# Substitutions in a minibinder against protein unc-119 homolog B

The site on protein unc-119 homolog B posed a mixed chemical problem. Its loops and strands placed phenylalanine, proline and isoleucine beside polar side chains and backbone groups. Covering such a surface can bury nonpolar area, but polar groups that lose their water need new partners. All structures and outcomes described here came from computation, and none was measured.

Target sequence: MSGSNPKAATAGSQAGPGGLVAGKEEKKKAGGGVLNRLKARRQGPPHTPDDGSGAAVTEQELLALDTIRPEHVLRLNRVTENYLCKPEDNVYSIDFTRFKIRDLETGTVLFEIAKPCISDQDQDAEEESVDVDISVGRFVRYQFTPAFLRLRTVGATVEFTVGDRPVTGFRMIERHYFRERLLKTFDFDFGFCIPSSRNTCEHIYEFPQLSEDVIRLMIENPYETRSDSFYFVDNKLVMHNKADYAYNGGQ

Starting minibinder, 86 residues: MSKLYEIRIPLGGETIEAVKEVKEEYPSLSEKEAHLLAFYYIIQYSDKVSDENRKIIKKFIEKHNLSVEYDISLSEDGTLKLNINL

The predicted pose of the binder on its target:
Amino acid sequence: MSGSNPKAATAGSQAGPGGLVAGKEEKKKAGGGVLNRLKARRQGPPHTPDDGSGAAVTEQELLALDTIRPEHVLRLNRVTENYLCKPEDNVYSIDFTRFKIRDLETGTVLFEIAKPCISDQDQDAEEESVDVDISVGRFVRYQFTPAFLRLRTVGATVEFTVGDRPVTGFRMIERHYFRERLLKTFDFDFGFCIPSSRNTCEHIYEFPQLSEDVIRLMIENPYETRSDSFYFVDNKLVMHNKADYAYNGGQ
Amino acid sequence: MSKLYEIRIPLGGETIEAVKEVKEEYPSLSEKEAHLLAFYYIIQYSDKVSDENRKIIKKFIEKHNLSVEYDISLSEDGTLKLNINL
């Protein structure tokens, strides 16, 4: 969930509705923690898991669809080889300008990258292949240390701008794989952005519990851990980013 | 340092009409979101908004509107009231 406030959202003293649940505290008019709790992102949206008779889908089957939707990418069983949408499908001009990862337990900033603050349209000036190289700017290679794999929770702060169209139902589904093994699916809801705005939010990434054997293999095999990040506006795919990861400290 | 701002746009029927048009075009928006979007459009296109208010609102839009706490309401007489903590 985008609730990055580890201690801010305390269970209230109001308990015992129907006897089932620690009671939700009465609404507070202040505090960002309430906003994060309005969206139960950690438990996932009310998506019905496939019942097993819905076969896994291939990226080729998705590319044949008129519109790729969240339920489609949730059925992928491996990282895609190709991008599922074109850069031109980002008709909202959503542009991610800053990304920061911090360890939520210690507050330590683990990684931060930001684009230069340039108001010029040619931020990627003189990319001679920009019109034909549609994958440029949609791939990131991360270099982390082995200790990164043992973190429990991180806060990922993203900053992005939107163009002159309002953005509604903005959502990201990100899936991480080691080789053919799905490690974790993250499903974050950004919501509504007014036109021309710069937006910052922090999402909580709860890391999967990995066996020591898997951790060792991931450290020993740099860049065989890969992710797809799929972005939707009103349940229609508009952006697709890819990444791979090393956990060997750059060795 | 944070500052509290209250901004009023008392354009009467023009404001009410803008909110109505936003709700019709974007029916999935919450009341609060529709008021905010209408507020944005009014700022962009109305000549009746003071330069000082435009400056504060531009700062709000440019300073991470998803992370900034705000409250917005529309009165019966067509005043949009925005309270923000910048």
């Amino acid at each position: 969930m985008s609730g990055s406030n580890p201690k801010a959202a305390t269970a209230g003293s109001q308990a015992g509705p129907g006897g089932l649940v620690a009671g939700k505290e009465e609404k507070k008019k202040a505090g960002g923690g309430v906003l994060n709790r309005l969206k139960a992102r950690r438990q996932g949206p009310p998506h019905t898991p496939d019942d097993g008779s819905g076969a896994a889908v291939t990226e080729q089957e998705l590319l044949a669809l008129d519109t790729i939707r969240p339920e489609h990418v949730l059925r992928l069983n491996r990282v895609t080889e190709n991008y599922l949408c074109k850069p031109e499908d980002n008709v909202y001009s959503i542009d991610f300008t800053r990304f920061k990862i911090r360890d939520l337990e210690t507050g330590t900033v683990l990684f931060e990258i930001a684009k230069p603050c340039i108001s010029d349209q040619d931020q990627d000036a003189e990319e001679e292949s920009v019109d034909v190289d549609i994958s440029v700017g949609r791939f990131v290679r991360y270099q982390f240390t082995p200790a990164f794999l043992r973190l429990r929770t991180v806060g990922a702060t993203v900053e992005f701008t939107v163009g002159d169209r309002p953005v509604t139902g903005f959502r990201m589904i990100e899936r991480h794989y080691f080789r053919e093994r799905l490690l974790k699916t993250f499903d974050f809801d950004f919501g509504f952005c007014i036109p021309s705005s710069r937006n910052t939010c922090e999402h909580i990434y709860e890391f999967p519990q990995l066996s020591e054997d898997v951790i060792r293999l991931m450290i020993e095999n740099p860049y065989e851990t890969r992710s797809d990040s799929f972005y939707f506006v009103d349940n229609k795919l508009v952006m697709h980013n890819k990444a791979d990861y090393a956990y060997n400290g750059g060795q | 340092m944070s500052k509290l701002y209250e901004i009023r746009i008392p354009l009467g029927g023009e404001t009410i009409e803008a909110v109505k048009e936003v709700k019709e075009e974007y029916p999935s928006l919450s009341e609060k979101e529709a008021h905010l979007l209408a507020f944005y459009y009014i700022i962009q296109y109305s000549d009746k908004v003071s330069d000082e208010n435009r400056k504060i609102i531009k700062k709000f839009i440019e300073k991470h509107n998803l992370s900034v706490e705000y409250d917005i309401s529309l009165s019966e007489d067509g005043t949009l009231k925005l309270n923000i903590n910048l």

In the starting model, binder loop residue Y26 lay against target P166, and L29 against target T168 and F192. From the binder's second helix, E33, L36, L37 and Y40 covered target P166, F192, I194 and P195, with Y40 also hydrogen-bonding to target S196. Binder I61 in the third helix and L66 in the following loop reached the target's strands.

Each design made one substitution in the working design, meaning the best-ranked sequence up to that point, and was compared with it.

## Design 1: L66->I

L66->I, in the loop after the binder's third helix, was predicted to be harmless but brought no gain. Leucine had rested against target F160 and N199, whereas isoleucine only grazed target N199 and T200 in a shifted pose. The ranking apparently depended little on close packing here at this stage. Leucine was kept.

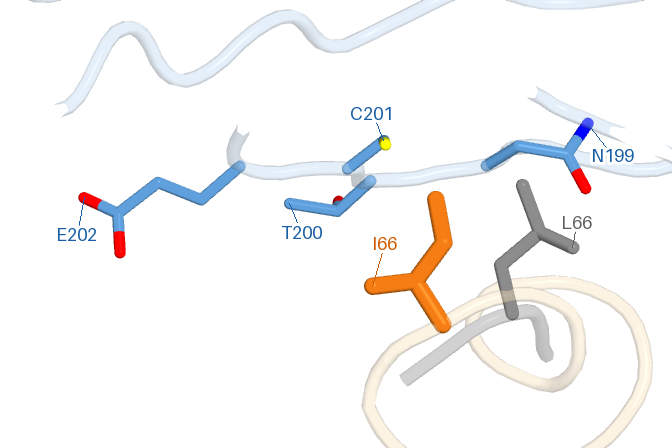
Binder L66->I near target N199, T200 and C201, with the old binder laid onto the new pose, the old side chain gray, the new one orange and target residues blue. Each close-up shows one of several predicted models, with close polar atoms joined by dashes; the text counts only contacts that most of the models share.

## Design 2: Q44->K

Q44->K, in the binder's second helix, ranked better and was carried forward. Neither glutamine nor lysine held a steady contact with the target, although the pose moved. The added positive charge may have influenced how the binder settled, but direct contacts did not explain the gain.

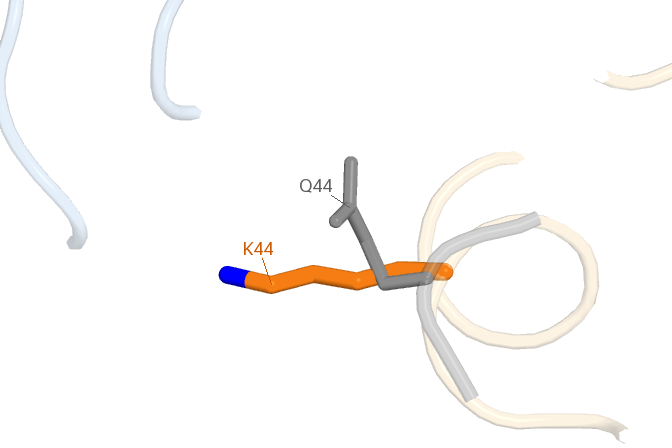
Binder Q44->K, with no target residue near enough to be drawn.

## Design 3: I61->L

I61->L, in the binder's third helix, left the ranking about level. Both isomers lay against target I194 and S197 and formed a main-chain hydrogen bond with the backbone of target R198. Binder Y40 regained its hydrogen bond to target S196, without evident benefit. The working design retained isoleucine.

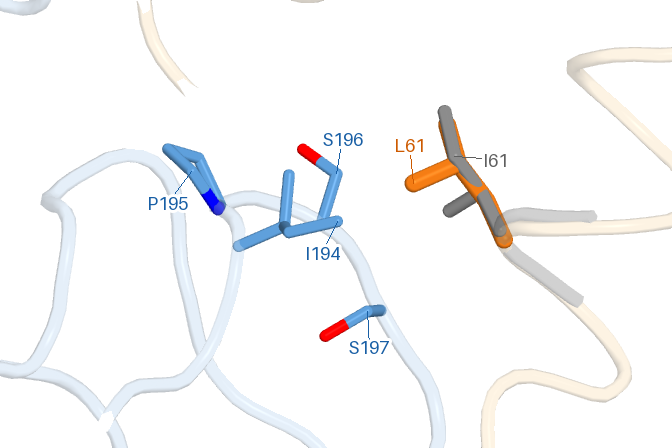
Binder I61->L beside target I194 through S197, with the old binder overlaid on the new pose.

## Design 4: L66->S

The loop substitution L66->S was computed to be neutral. Leucine, which in the working design contacted target F190 and C201, gave way to a serine hydrogen-bonded to the backbone of target T200. The pose shifted, and binder N65 gained a hydrogen bond to target N199. These polar contacts may have offset the lost nonpolar packing. Serine was not adopted.

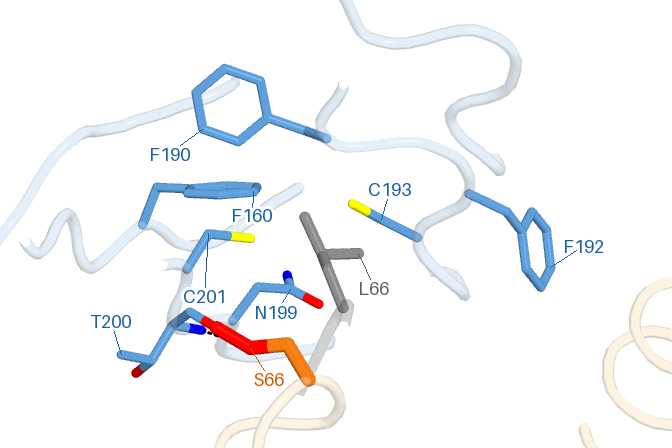
Binder L66->S among target residues including F190, N199, T200 and C201.

## Design 5: L66->M

With L66->M, the design ranked about the same. The longer, flexible methionine kept leucine's contacts with target F190 and C201 and also reached F160 and N199. As the binder repositioned, its H64 formed a backbone hydrogen bond with target R198 and both touched and hydrogen-bonded to target T200. This broader interface did not translate into a better prediction, so leucine stayed.

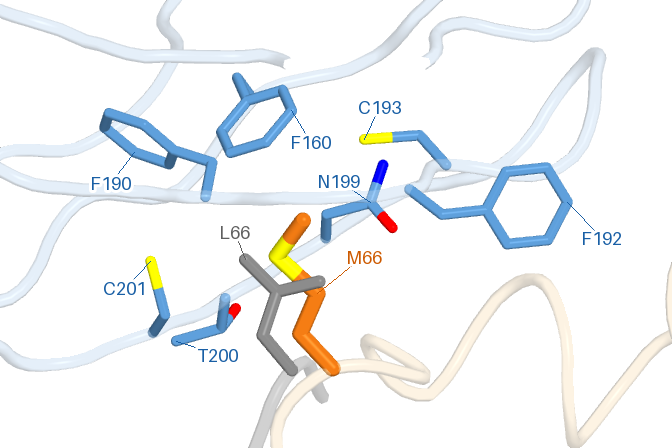
Binder L66->M near target F160, F190, N199 and C201, with the old binder placed on the new pose.

## Design 6: N65->H

N65->H, in the same binder loop, was predicted to be neither helpful nor harmful. Asparagine had only brushed target T200. In an altered pose, histidine lay against target I194 and S197, hydrogen-bonded to N199 and paired its backbone with that of R198. The contacts did not explain why this closer engagement earned nothing. The working design kept asparagine.

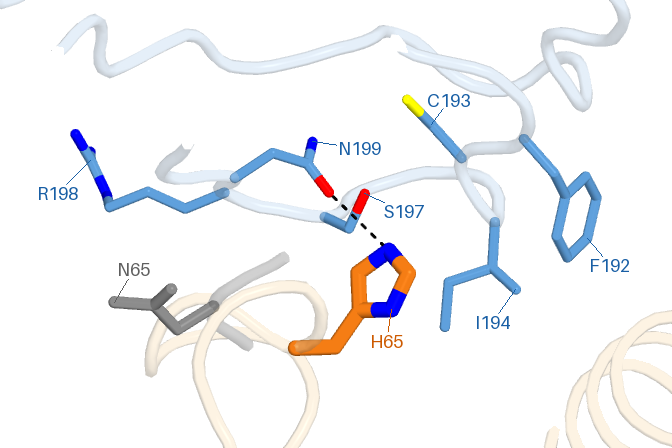
Binder N65->H near target I194, S197, R198 and N199, with the old binder superimposed on the new pose.

## Design 7: H64->G

H64->G, just past the binder's third helix, ranked far better and entered the working design. Histidine had skimmed target F192 and S197 through T200, whereas glycine made a backbone-to-backbone hydrogen bond with target R198. Binder Y40 and F60 also closed onto target I194, and binder N65 gained a hydrogen bond to the backbone of target F192.

Glycine has only a hydrogen for a side chain and can adopt backbone angles that strain other residues. Either property could have let the loop settle against the target strand and brought its neighbors into position.

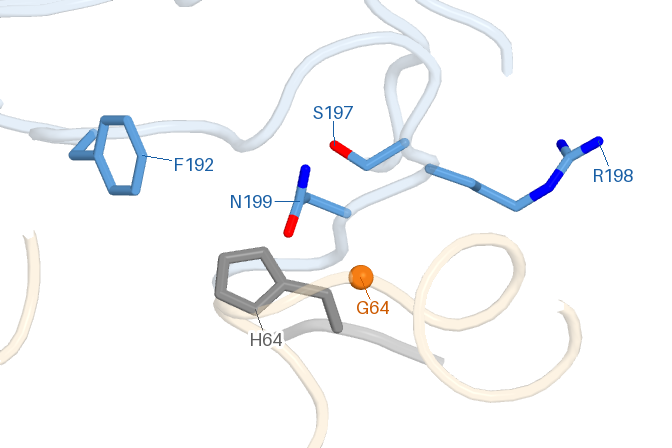
Binder H64->G beside target F192, S197, R198 and N199.

## Design 8: G64->E

G64->E was computed to be strongly unfavorable. The backbone bond to target R198 gave way to glancing contacts with R198, N199 and T200, and the contacts that binder Y40, F60 and N65 had gained with glycine disappeared. A restored hydrogen bond from Y40 to target S196 did not compensate, and glutamate formed no salt bridge with the nearby arginine.

Since the chemically different histidine and glutamate both ranked far below glycine, space or backbone geometry was the likely constraint. Glycine was retained.

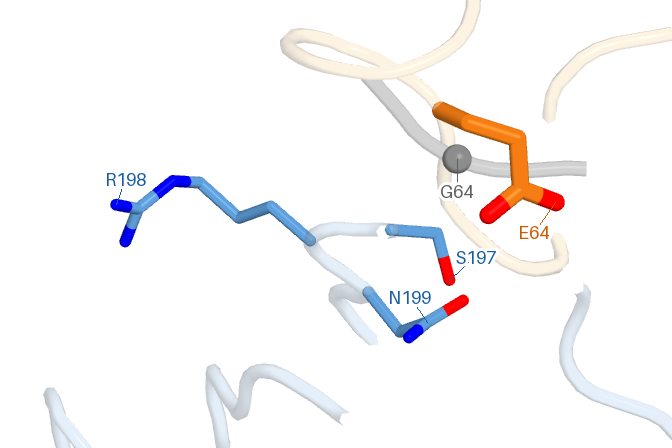
Binder G64->E beside target S197, R198 and N199, with the old binder overlaid on the new pose.

## Design 9: Y41->F

Y41->F, which removed a hydroxyl from the binder's second helix, was predicted to be harmless. Tyrosine had made only marginal contact with target P166 and P195, and phenylalanine made none that persisted. The hydroxyl seemed to contribute little, and with nothing gained, tyrosine stayed.

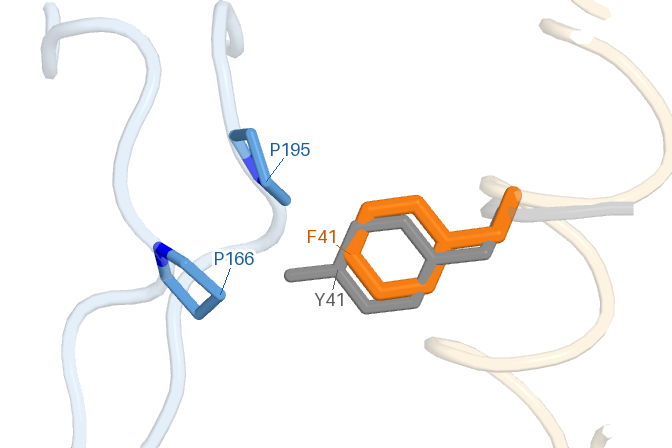
Binder Y41->F near target P166 and P195.

## Design 10: K59->E

The charge reversal K59->E, in the binder's third helix, ranked level with the working design and was not kept. Neither residue engaged the target steadily, which probably explained why either charge was tolerated.

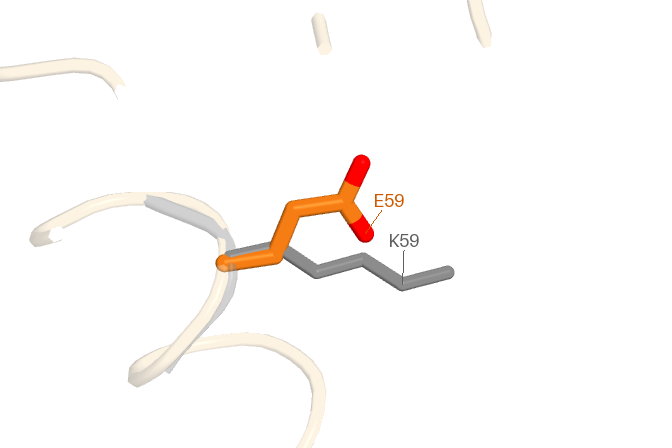
Binder K59->E, with the old binder laid onto the new pose and no target residue close enough to show.

## Design 11: N65->M

N65->M was predicted to be very harmful. In the glycine-containing loop, asparagine had hydrogen-bonded to the backbone of target F192 and I194, rested against I194 and bonded through its own backbone to target N199. Methionine offered only packing against target F192, C193 and I194, while binder F60 lost contact with I194.

A side-chain amide can satisfy backbone polar groups in a way that methionine cannot, and the nonpolar contact was apparently a poor replacement. Asparagine remained.

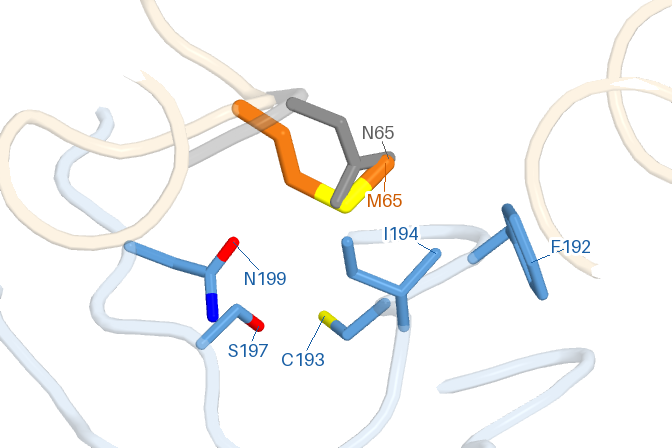
Binder N65->M beside target F192, C193, I194, S197 and N199.

## Design 12: E33->I

E33->I, in the binder's second helix, made little difference to the ranking. Both side chains lay against target F192, and binder L36 gained contact with that residue as binder L29 lost it. Glutamate's methylene groups may already have supplied enough nonpolar surface there. The working design was unchanged.

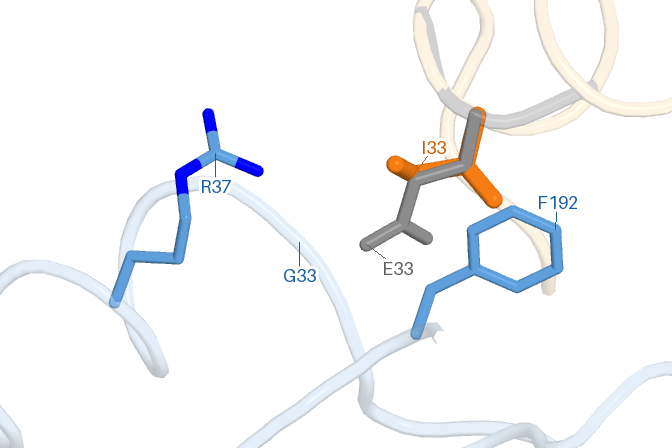
Binder E33->I with target G33, R37 and F192, the old binder being placed on the new pose.

## Design 13: L66->S

L66->S, now made alongside binder G64, ranked worse and was set aside. Leucine had contacted target N199 and C201 and hydrogen-bonded through its backbone to N199, while serine scarcely reached N199 and T200. The backbone bonds from binder I61 to target R198 and from binder N65 to target N199 were also lost.

The same substitution had been neutral alongside H64. This suggested that once the loop lay against the target strand, leucine's packing helped hold the neighboring hydrogen bonds in place.

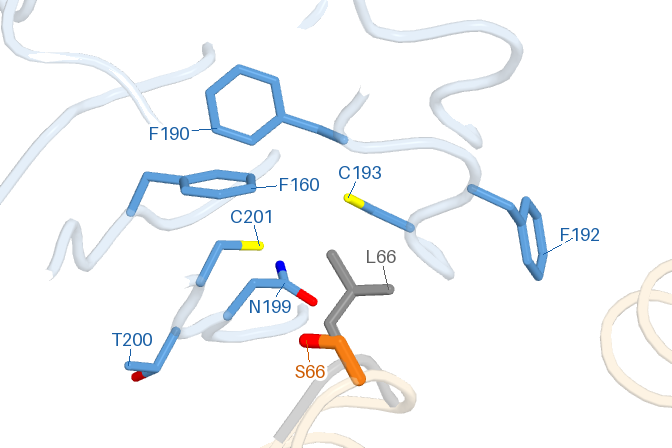
Binder L66->S among target residues including F160, N199, T200 and C201.

## Design 14: N65->Y

N65->Y was computed to be highly unfavorable. Tyrosine kept none of asparagine's hydrogen bonds and found no stable contact of its own. The pose changed, binder Y40 and F60 left target I194, and binder L66 lost its backbone bond to target N199. The ring was probably too bulky for this loop arrangement and, like methionine, could not stand in for the amide. Asparagine was again retained.

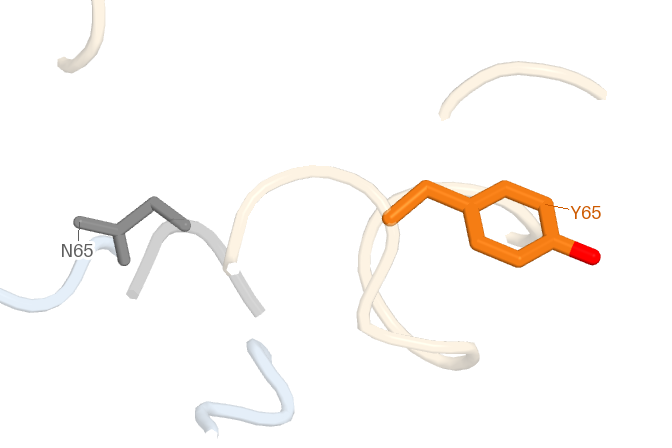
Binder N65->Y, with the old binder overlaid on the new pose and no target residue within drawing range.

## Design 15: I61->L

I61->L, this time with binder G64 present, was predicted to be helpful and was carried forward. Isoleucine had contacted target S196 and S197, whereas leucine contacted I194 and S197 and preserved the backbone bond to R198. Binder Y40 gained packing and a hydrogen bond with target S196, while binder F60 withdrew from target I194.

Moving the side-chain branch away from the backbone may have improved the fit around Y40. Because the substitution had been neutral in design 3, its benefit appeared to depend on the glycine-containing loop.

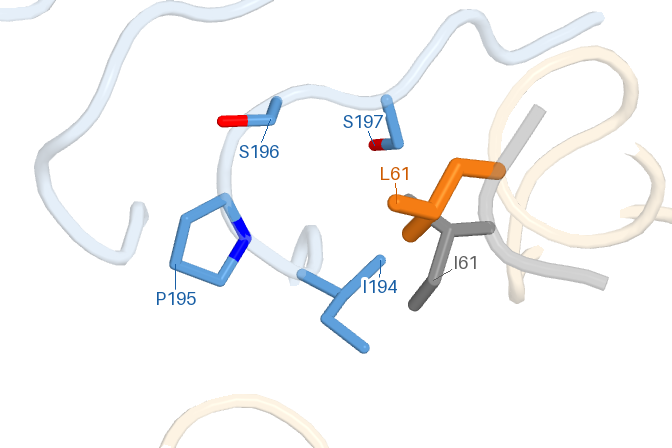
Binder I61->L beside target I194, P195, S196 and S197.

## Design 16: K44->L

K44->L, in the binder's second helix, ranked far worse, and lysine was kept. Lysine had lightly touched target D164, while leucine had no lasting target contact. The pose shifted, and binder Y40 lost its packing against target S196. A loose attraction to the acidic D164 would fit lysine's advantage over both glutamine and leucine, but so faint a contact could not establish the cause.

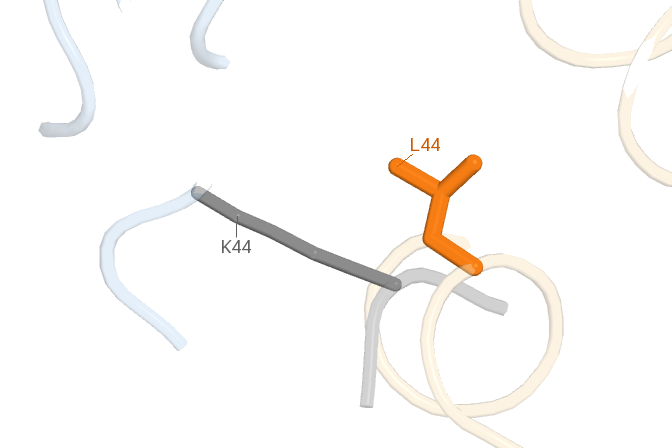
Binder K44->L, with the old binder superimposed on the new pose and no target residue near enough to appear.

## Q44->K, I61->L and H64->G together

Design 15 was the best overall. It combined Q44->K, I61->L and H64->G, ranked far better than the start and had a confidently predicted interface.

Final sequence: MSKLYEIRIPLGGETIEAVKEVKEEYPSLSEKEAHLLAFYYIIKYSDKVSDENRKIIKKFLEKGNLSVEYDISLSEDGTLKLNINL

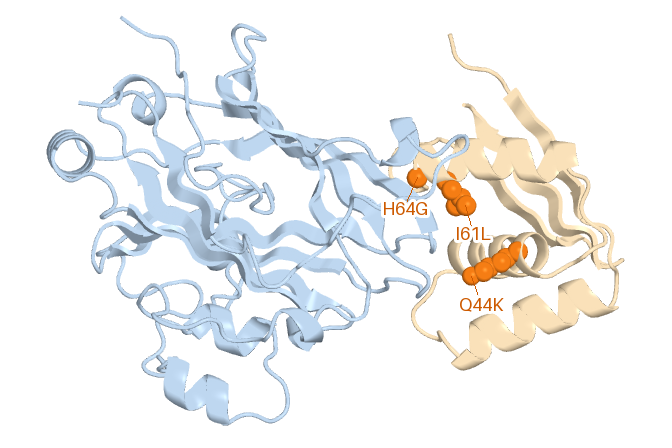
The whole final complex, with the target pale blue, the binder pale orange and the side chains that differ from the start shown as orange spheres.

## What the predictions favored

The predictions favored a largely nonpolar binder face over target P166, F192, I194 and P195, supplied by Y26, L29, E33, L36, L37 and Y40. Binder Y40 added a hydrogen bond to target S196, and binder E62 formed a salt bridge with target R198. Of these positions only 33 was varied, so support for the others rested on modelled contacts alone. Isoleucine at binder position 33, phenylalanine at 41 and glutamate at 59 were tolerated without gain.

The clearest preferences lay where the binder's third helix and following loop met target F192 through N199. Glycine at 64 was favored, pairing with the backbone of target R198. With it in place, the predictions favored leucine at 61 against target I194 and S197, asparagine at 65 for hydrogen bonds to the target backbone, and leucine at 66 against target F160, F190 and N199. Lysine was preferred at binder position 44, possibly for its charge.

The choices that the predictions argued against were histidine or glutamate at binder position 64, leucine at 44 and, once G64 was present, methionine or tyrosine at 65 and serine at 66. Results at 61 and 66 changed with the residue at 64, so a neutral outcome in this region was no guarantee of the same after a neighbor changed.